Designing a minibinder for a predicted transcriptional regulator from Rikenellaceae

A surface that mixes oily side chains with charged ones poses two problems at once. A binder has to cover the nonpolar parts closely while leaving each nearby charge with either water or a suitable partner. The site on this target, a predicted transcriptional regulator from Rikenellaceae, was such a surface, with methionines, phenylalanines and isoleucines lying among glutamates and arginines.

The target sequence, which may be one domain of the protein: MNTKITELTRGEEEIMQILWRLGDAVVNDIIARTDEPHPKYTTVATFLKILENKGFVSHTAEGKSHRYFPLIGREEYARGVMSSMLSSYFDGSLAQLVSFFSRHENISAREMDEILEIMRNAKK

The starting design, a 90-residue minibinder: DKEKEEKKKEILEEAKKNFQKALDIAKRFRKNPDSADEVLRELLEEYYEFKENVVEKAKELGDEEVLKKVGAYLVLGQILRVLILIDDDN

Backbone model:
């Protein structure tokens, strides 16, 4: 049984996506990479504190500020979230997910093939 | 009752439309992998809009079957985004 990674909130994940791209960053570097309107400094700092408490990031000192870096990689997070969701709904099985939608939802055979193709390409 | 059954249909139709939108966004990545950043941003927005609108309506209705079906669409939408995250990172 694997330890499950907690799914992040919208704001938390937006911060992590920037950090994974940058590798490490101070708050102002993160703000510069957000879409307009940019969040306030204190908002980003609060999200980083939450992420640190959740074990997703840590920091080093840089003058009077902190330089943050991820402790959990992007791929590790993505795989953990996918595993947790499949376990919660479909006993960890993509086949069960596909079967569920074939039997119980109006997803066409074409739409299902497209979902499977996306999944196959991502596995490459 | 009839009012509750019509509300169920509306919520499920909304969930399917939201998922179809997410699928169309994800298809752009398949055709043009250079669009990953834009696709991921759009899918993230769609995921949270789905949670805030459709999932909340399903919770308010309180019907377990509707919640399960809406949850399945939520899981599918998130899986699409996560698979692109993995592919873009590698």
């Amino acid at each position: 049984m694997n330890t499950k990674i907690t799914e992040l909130t919208r704001g938390e994940e937006e911060i992590m996506q920037i950090l994974w791209r940058l590798g490490d960053a101070v708050v102002n570097d993160i703000i510069a990479r957000t879409d307009e309107p940019h969040p306030k400094y204190t908002t980003v700092a609060t999200f980083l504190k939450i992420l640190e408490n959740k074990g997703f990031v840590s920091h080093t000192a840089e003058g009077k500020s902190h330089r943050y870096f991820p402790l959990i990689g992007r791929e590790e997070y993505a795989r953990g979230v996918m595993s947790s969701m499949l376990s919660s709904y479909f006993d960890g099985s993509l086949a069960q997910l596909v079967s569920f939608f074939s039997r119980h939802e109006n997803i066409s055979a074409r739409e299902m093939d497209e979902i499977l193709e996306i999944m196959r390409n991502a596995k490459k | 009752d009839k009012e509750k059954e019509e509300k169920k249909k509306e919520i499920l139709e909304e969930a399917k439309k939201n998922f179809q939108k997410a699928l169309d966004i994800a298809k752009r990545f398949r055709k043009n992998p250079d669009s990953a950043d834009e696709v991921l941003r759009e899918l993230l927005e769609e995921y949270y809009e789905f949670k805030e609108n459709v999932v909340e309506k399903a919770k308010e209705l309180g019907d377990e079957e509707v919640l399960k079906k809406v949850g399945a669409y939520l899981v599918l939408g998130q899986i699409l985004r996560v698979l692109i995250l993995i592919d873009d990172d590698n």

The binder's third helix supplied most of the starting contacts, assisted by the first and second. Each variant was made from the best design so far, the incumbent, and compared with it. All structures and changes in binding described here were computed, and none was measured.

Variant 1. Lysine 69, on the binder's third helix, was mutated to arginine. The lysine had made no lasting contact with the target. Predicted binding was stronger, and this variant became the incumbent. Arg69 lay against the target's Phe100, hydrogen-bonded to the backbone of His104 and formed a salt bridge with Glu105. Arginine's broad, flat tip can donate hydrogen bonds in several directions, which probably let it engage partners that lysine had missed.

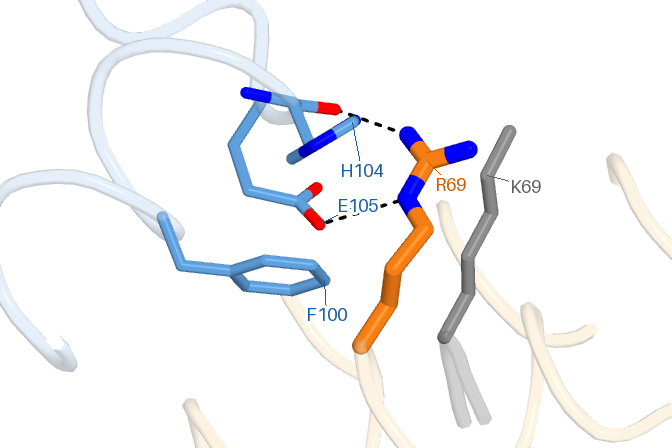
Lysine 69 (gray) to arginine (orange), with the target's Phe100, His104 and Glu105 in blue. Only one of the repeated predictions is pictured each time, with dashes for its possible hydrogen bonds; a bond that most other predictions lack is treated as absent in the text.

Variant 2. Isoleucine 84, a third-helix residue with no steady partner on the target, was shortened to valine. The calculation had no real preference, so the incumbent stayed. Valine found no partner either, suggesting that the deleted carbon mattered little to the interface.

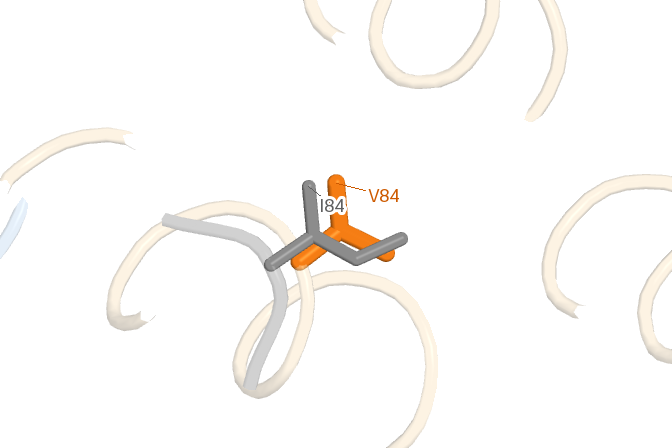
Isoleucine 84 to valine, with no target residue near enough to be drawn.

Variant 3. On the first helix, glutamine 20, which only grazed the target's Glu111, was changed to histidine. Predicted binding was essentially unchanged, and the mutation was dropped. His20 did rest against Glu111 and hydrogen-bond to it, but such a bond may do little more than replace one with water.

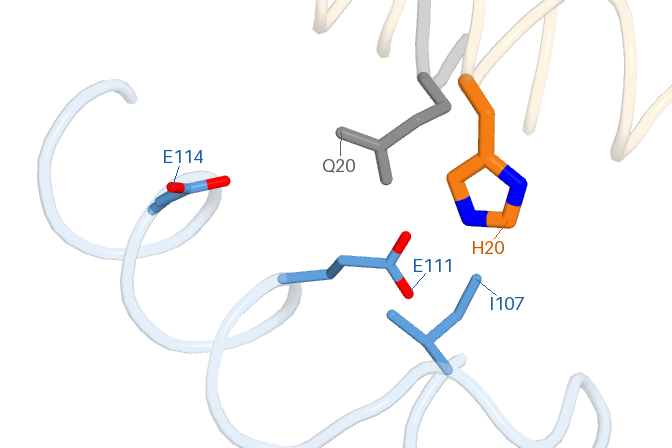
Glutamine 20 to histidine, beside the target's Ile107, Glu111 and Glu114.

Variant 4. Isoleucine 86, which met the target's Glu75 and Arg79 near the end of the third helix, was mutated to phenylalanine. The variant scored about level with the incumbent and was set aside. The ring touched the same residues, so its extra bulk apparently added little.

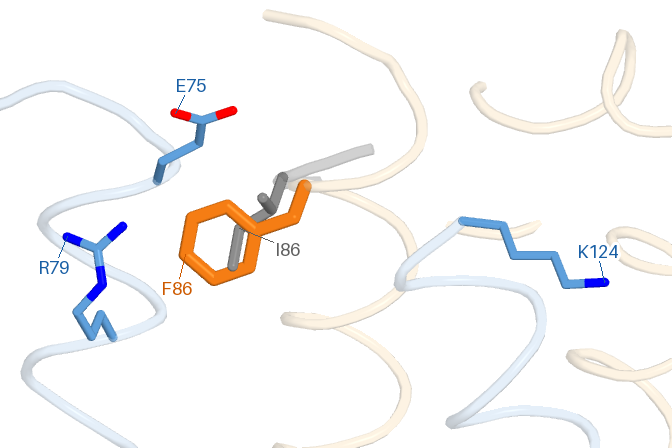
Isoleucine 86 to phenylalanine, with the target's Glu75, Arg79 and Lys124.

Variant 5. Glutamate 45, on the second helix and in marginal contact with the target's Arg10, was changed to asparagine. The modelled interaction held steady, and the incumbent remained. Asn45 hydrogen-bonded to Arg10, a gain perhaps offset by losing a negative charge near that arginine.

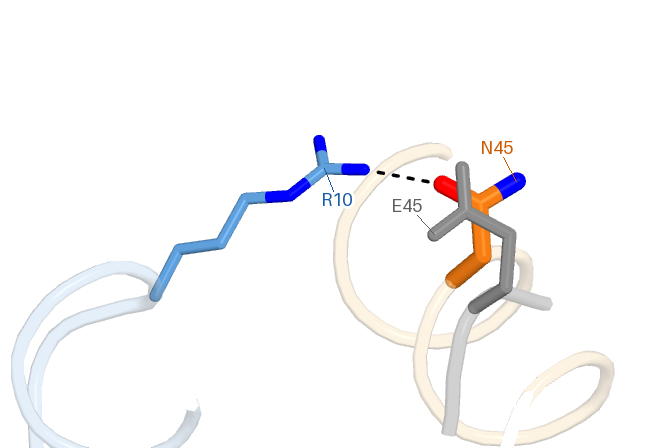
Glutamate 45 to asparagine, next to the target's Arg10.

Variant 6. Leucine 83, which leaned on the target's Ile118 from the third helix, was mutated to aspartate. This variant was predicted to bind much more tightly and took over as incumbent. Asp83 kept the Ile118 contact. Nearby, the binder's Gln78 gained a hydrogen bond to the backbone of target Ala78 and a contact with Met82, while binder Ile79 reached target Ile118. A shorter side chain may have let the helix settle closer, although the aspartate's own contacts did not explain so large a gain.

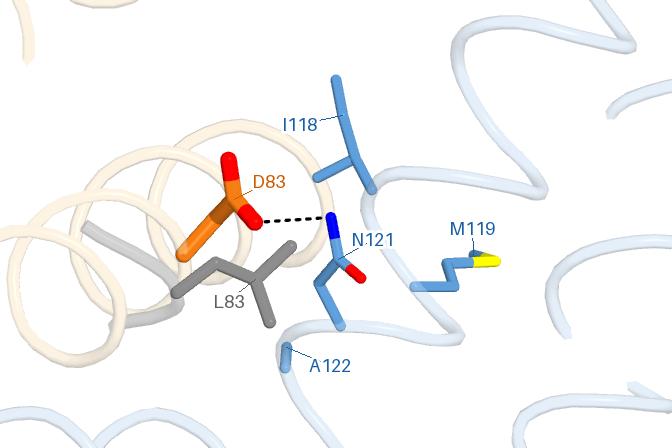
Leucine 83 to aspartate, among the target's Ile118, Met119, Asn121 and Ala122.

Variant 7. Two third-helix neighbors changed together, leucine 80 to arginine and arginine 81 to proline. The leucine had touched the target's Ile118, and the arginine had paired with its Glu13. The calculation strongly disfavored the variant, which was discarded. No reliable bound arrangement emerged. Proline tends to break helices, a salt bridge was removed, and a charge replaced a nonpolar contact, so either mutation could have been responsible.

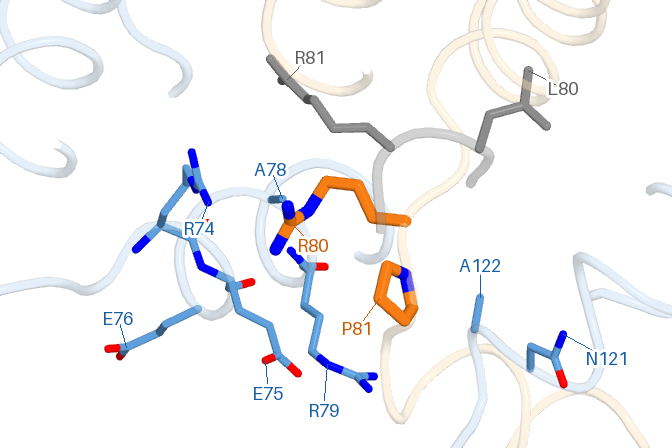
Leucine 80 to arginine and arginine 81 to proline, overlaid on the incumbent's pose, with target residues including Arg74, Ala78, Arg79 and Ala122.

Variant 8. On the third helix, alanine 72 was mutated to serine and isoleucine 86 to phenylalanine. The alanine had touched the target's Phe90, and the isoleucine by now touched Arg79 and Ala122. The pair scored above the incumbent, and both mutations were carried forward. Ser72 fitted against target Phe90 and Phe100, while Phe86 met Glu75 and Arg79. The neutral result of variant 4 pointed toward the serine, which may have filled a small gap, but that test preceded Asp83 and could not settle the credit.

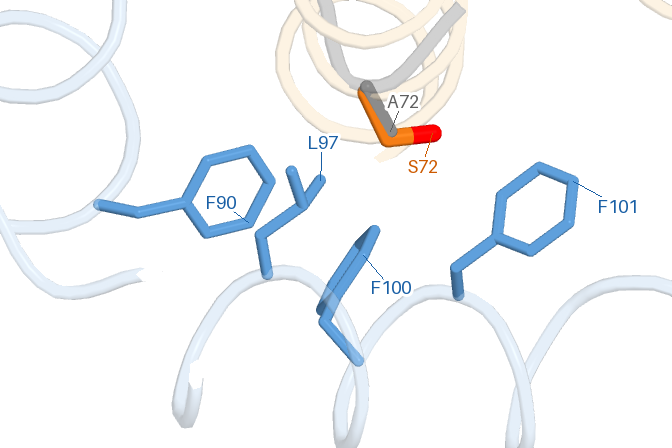
Alanine 72 to serine, with the target's Phe90, Leu97, Phe100 and Phe101.

Variant 9. Glutamate 52 on the second helix was changed to tryptophan, and leucine 85 on the third to glutamine. The glutamate had formed a salt bridge with the target's Arg10, and the leucine had lain along its Arg74. Predicted binding was far weaker, and neither mutation was kept. Trp52 found no stable contact, Gln85 stayed against Arg74, and the binder's Arg41 ended up near the like-charged target Arg21. The lost salt bridge was a plausible cause, though a more polar residue at position 85 may also have contributed.

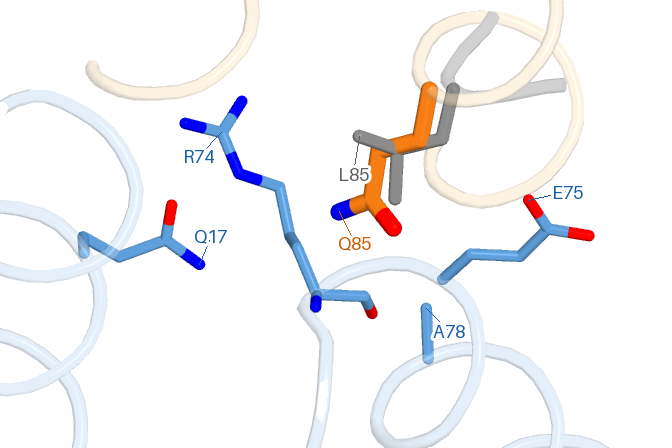
Leucine 85 to glutamine, with the target's Gln17, Arg74, Glu75 and Ala78.

Variant 10. This variant combined lysine 27 to leucine with serine 72 to lysine. On the first helix, Lys27 had paired with the target's Glu114 while lying close to its Arg110, and Ser72 had sat against target Phe90 and Phe100. The modelled interaction got much weaker, leaving the incumbent in place. The binder could not be positioned with confidence. A long, charged lysine probably suited the aromatic patch poorly, but its effect could not be separated from removal of the salt bridge.

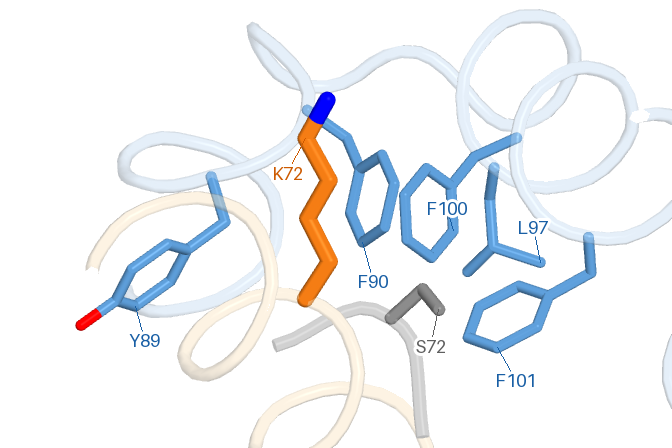
Serine 72 to lysine, with the target's Tyr89, Phe90, Leu97, Phe100 and Phe101.

Variant 11. Glycine 71, where the third helix just brushed the target's Tyr89 and Phe90, was mutated to glutamate. The variant was predicted to bind far more weakly and was dropped. Glu71 pressed against Tyr89, and distant contacts shifted: the binder's Tyr48 lost its packing with target Glu13, and binder Gln78 left Met82 and bonded to Glu7 on the target. Accommodating a larger, charged group beside these rings may have displaced the binder.

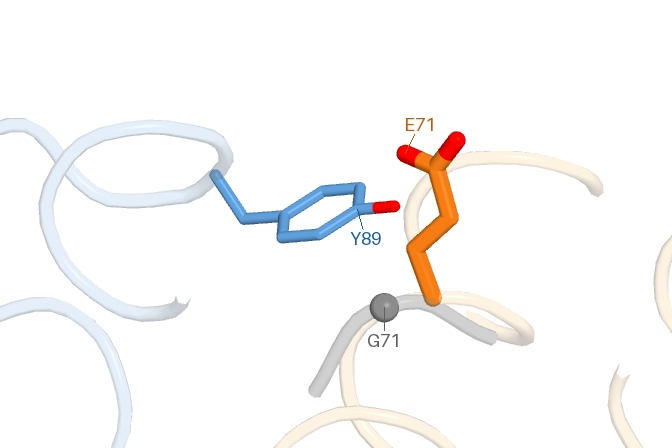
Glycine 71 to glutamate, beside the target's Tyr89.

Variant 12. Leucine 23 on the first helix was changed to threonine, and leucine 76 on the third to aspartate. Leu23 had only skimmed the target's Glu114 and Ile118, whereas Leu76 had nestled among its Leu97, Phe101 and Met119. The variant scored far below the incumbent and was discarded. It yielded no trustworthy complex. Placing a carboxylate in that oily cluster seemed the likelier cause, though neither mutation was tested alone.

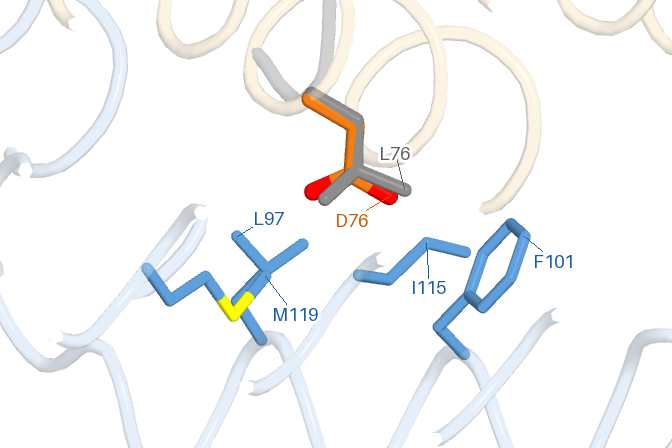
Leucine 76 to aspartate, overlaid on the incumbent's pose, with the target's Leu97, Phe101, Ile115 and Met119.

Variant 13. Leucine 74, in contact with the target's Met85 and Tyr89 from the third helix, was mutated to methionine. Predicted binding hardly moved, so the leucine stayed. Methionine kept both partners, as might be expected of a nonpolar side chain of similar size.

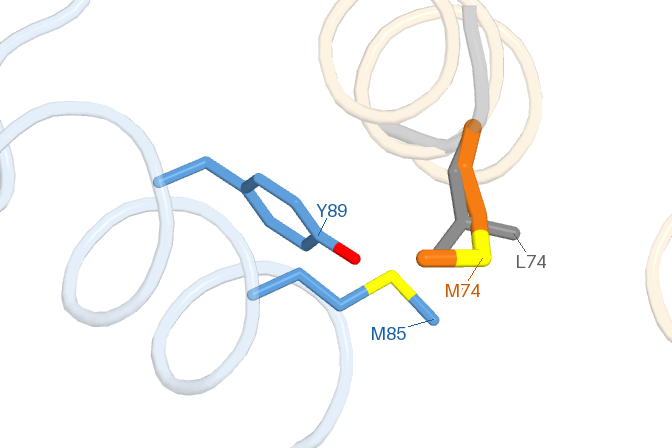
Leucine 74 to methionine, with the target's Met85 and Tyr89.

Variant 14. Lysine 27, still paired with the target's Glu114 and near its Arg110, was changed to arginine. The calculation rated the two designs about equally, and the incumbent was retained. Arg27 formed salt bridges with target Glu111 and Glu114, and the binder's Arg30 also reached Glu114. These added pairs may have repaid only the cost of shedding water.

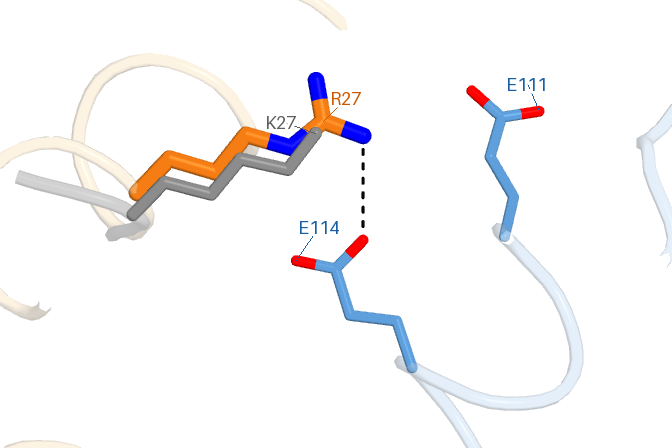
Lysine 27 to arginine, with the target's Glu111 and Glu114.

Variant 15. Glutamate 52, the partner of the target's Arg10, was mutated to leucine, and serine 72, next to target Phe90 and Phe100, to aspartate. The combination was heavily disfavored by the calculation and was not kept. No dependable binding geometry was found. As in variants 9 and 10, losing the Arg10 salt bridge or putting a charge against the rings could have been costly, but their shares remained unknown.

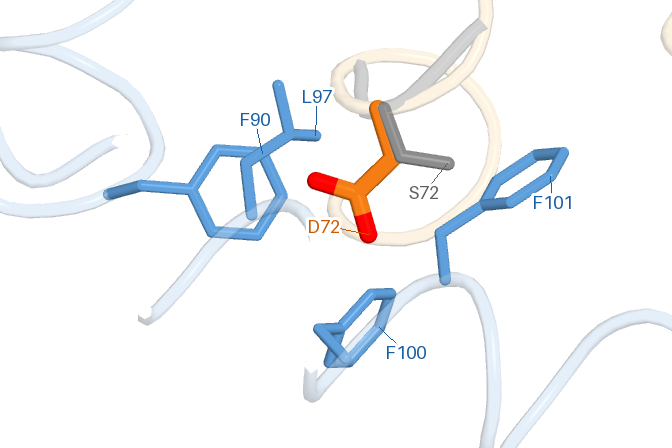
Serine 72 to aspartate, overlaid on the incumbent's pose, with the target's Phe90, Leu97, Phe100 and Phe101.

Variant 16. On the third helix, glycine 71 was changed to alanine and aspartate 87 to leucine. The glycine had lightly touched the target's Tyr89 and Phe90, and the aspartate had lacked a steady partner. The modelled interaction got stronger, making this variant the incumbent. Ala71 rested on Tyr89, while Leu87 only grazed target Asn121. The binder's Ile79, Leu85 and Phe86 gained contacts with target Ala122, Glu75 and Asn121, respectively, though Phe86 left Arg79. A methyl group may have fitted where glutamate had not, and both new residues favor helices more than those they replaced, so either could have helped.

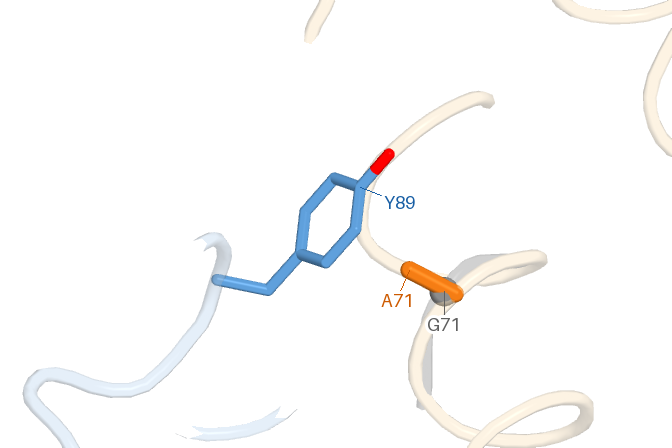
Glycine 71 to alanine, beside the target's Tyr89.

Variant 16 was the best design overall. It carried lysine 69 to arginine, glycine 71 to alanine, alanine 72 to serine, leucine 83 to aspartate, isoleucine 86 to phenylalanine and aspartate 87 to leucine. Its interface was modelled with confidence, and it was predicted to bind far more tightly than the starting design.

Its sequence: DKEKEEKKKEILEEAKKNFQKALDIAKRFRKNPDSADEVLRELLEEYYEFKENVVEKAKELGDEEVLKRVASYLVLGQILRVDILFLDDN

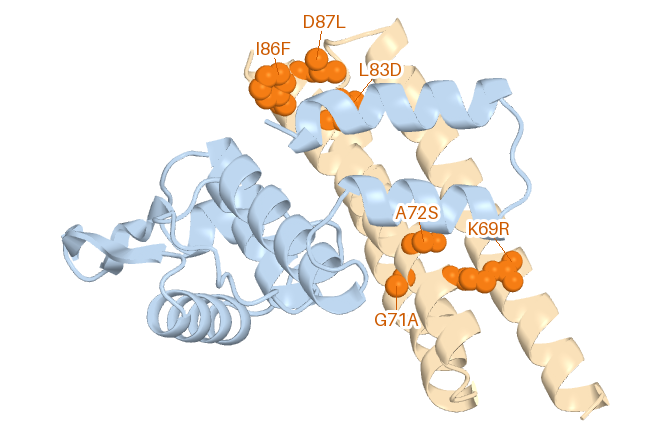
The final complex, with the target in pale blue, the binder in pale orange and the side chains that differ from the start as orange spheres.

The predictions favored a largely nonpolar third-helix face, with the binder's Leu74, Val75, Leu76, Ile79, Leu80 and Val82 covering target residues such as Met82, Met85, Leu97, Phe101 and Ile118. Beside the target's Tyr89, Phe90 and Phe100, the preferred designs had small, uncharged residues at binder positions 71 and 72. The clearest individual gains came from arginine at 69, reaching target His104 and Glu105, and aspartate at 83, which in the final model also hydrogen-bonded to target Asn121.

Around that core, the favored designs kept salt bridges from the binder's Lys27, Glu52 and Arg81 to the target's Glu114, Arg10 and Glu13, respectively, while extra polar contacts from binder positions 20, 27 and 45 brought no clear predicted benefit. The calculations argued directly against glutamate at binder position 71. With the caution due to paired mutations, they also argued against charges at 72, 76 or 80, proline within the third helix, and giving up those salt bridges.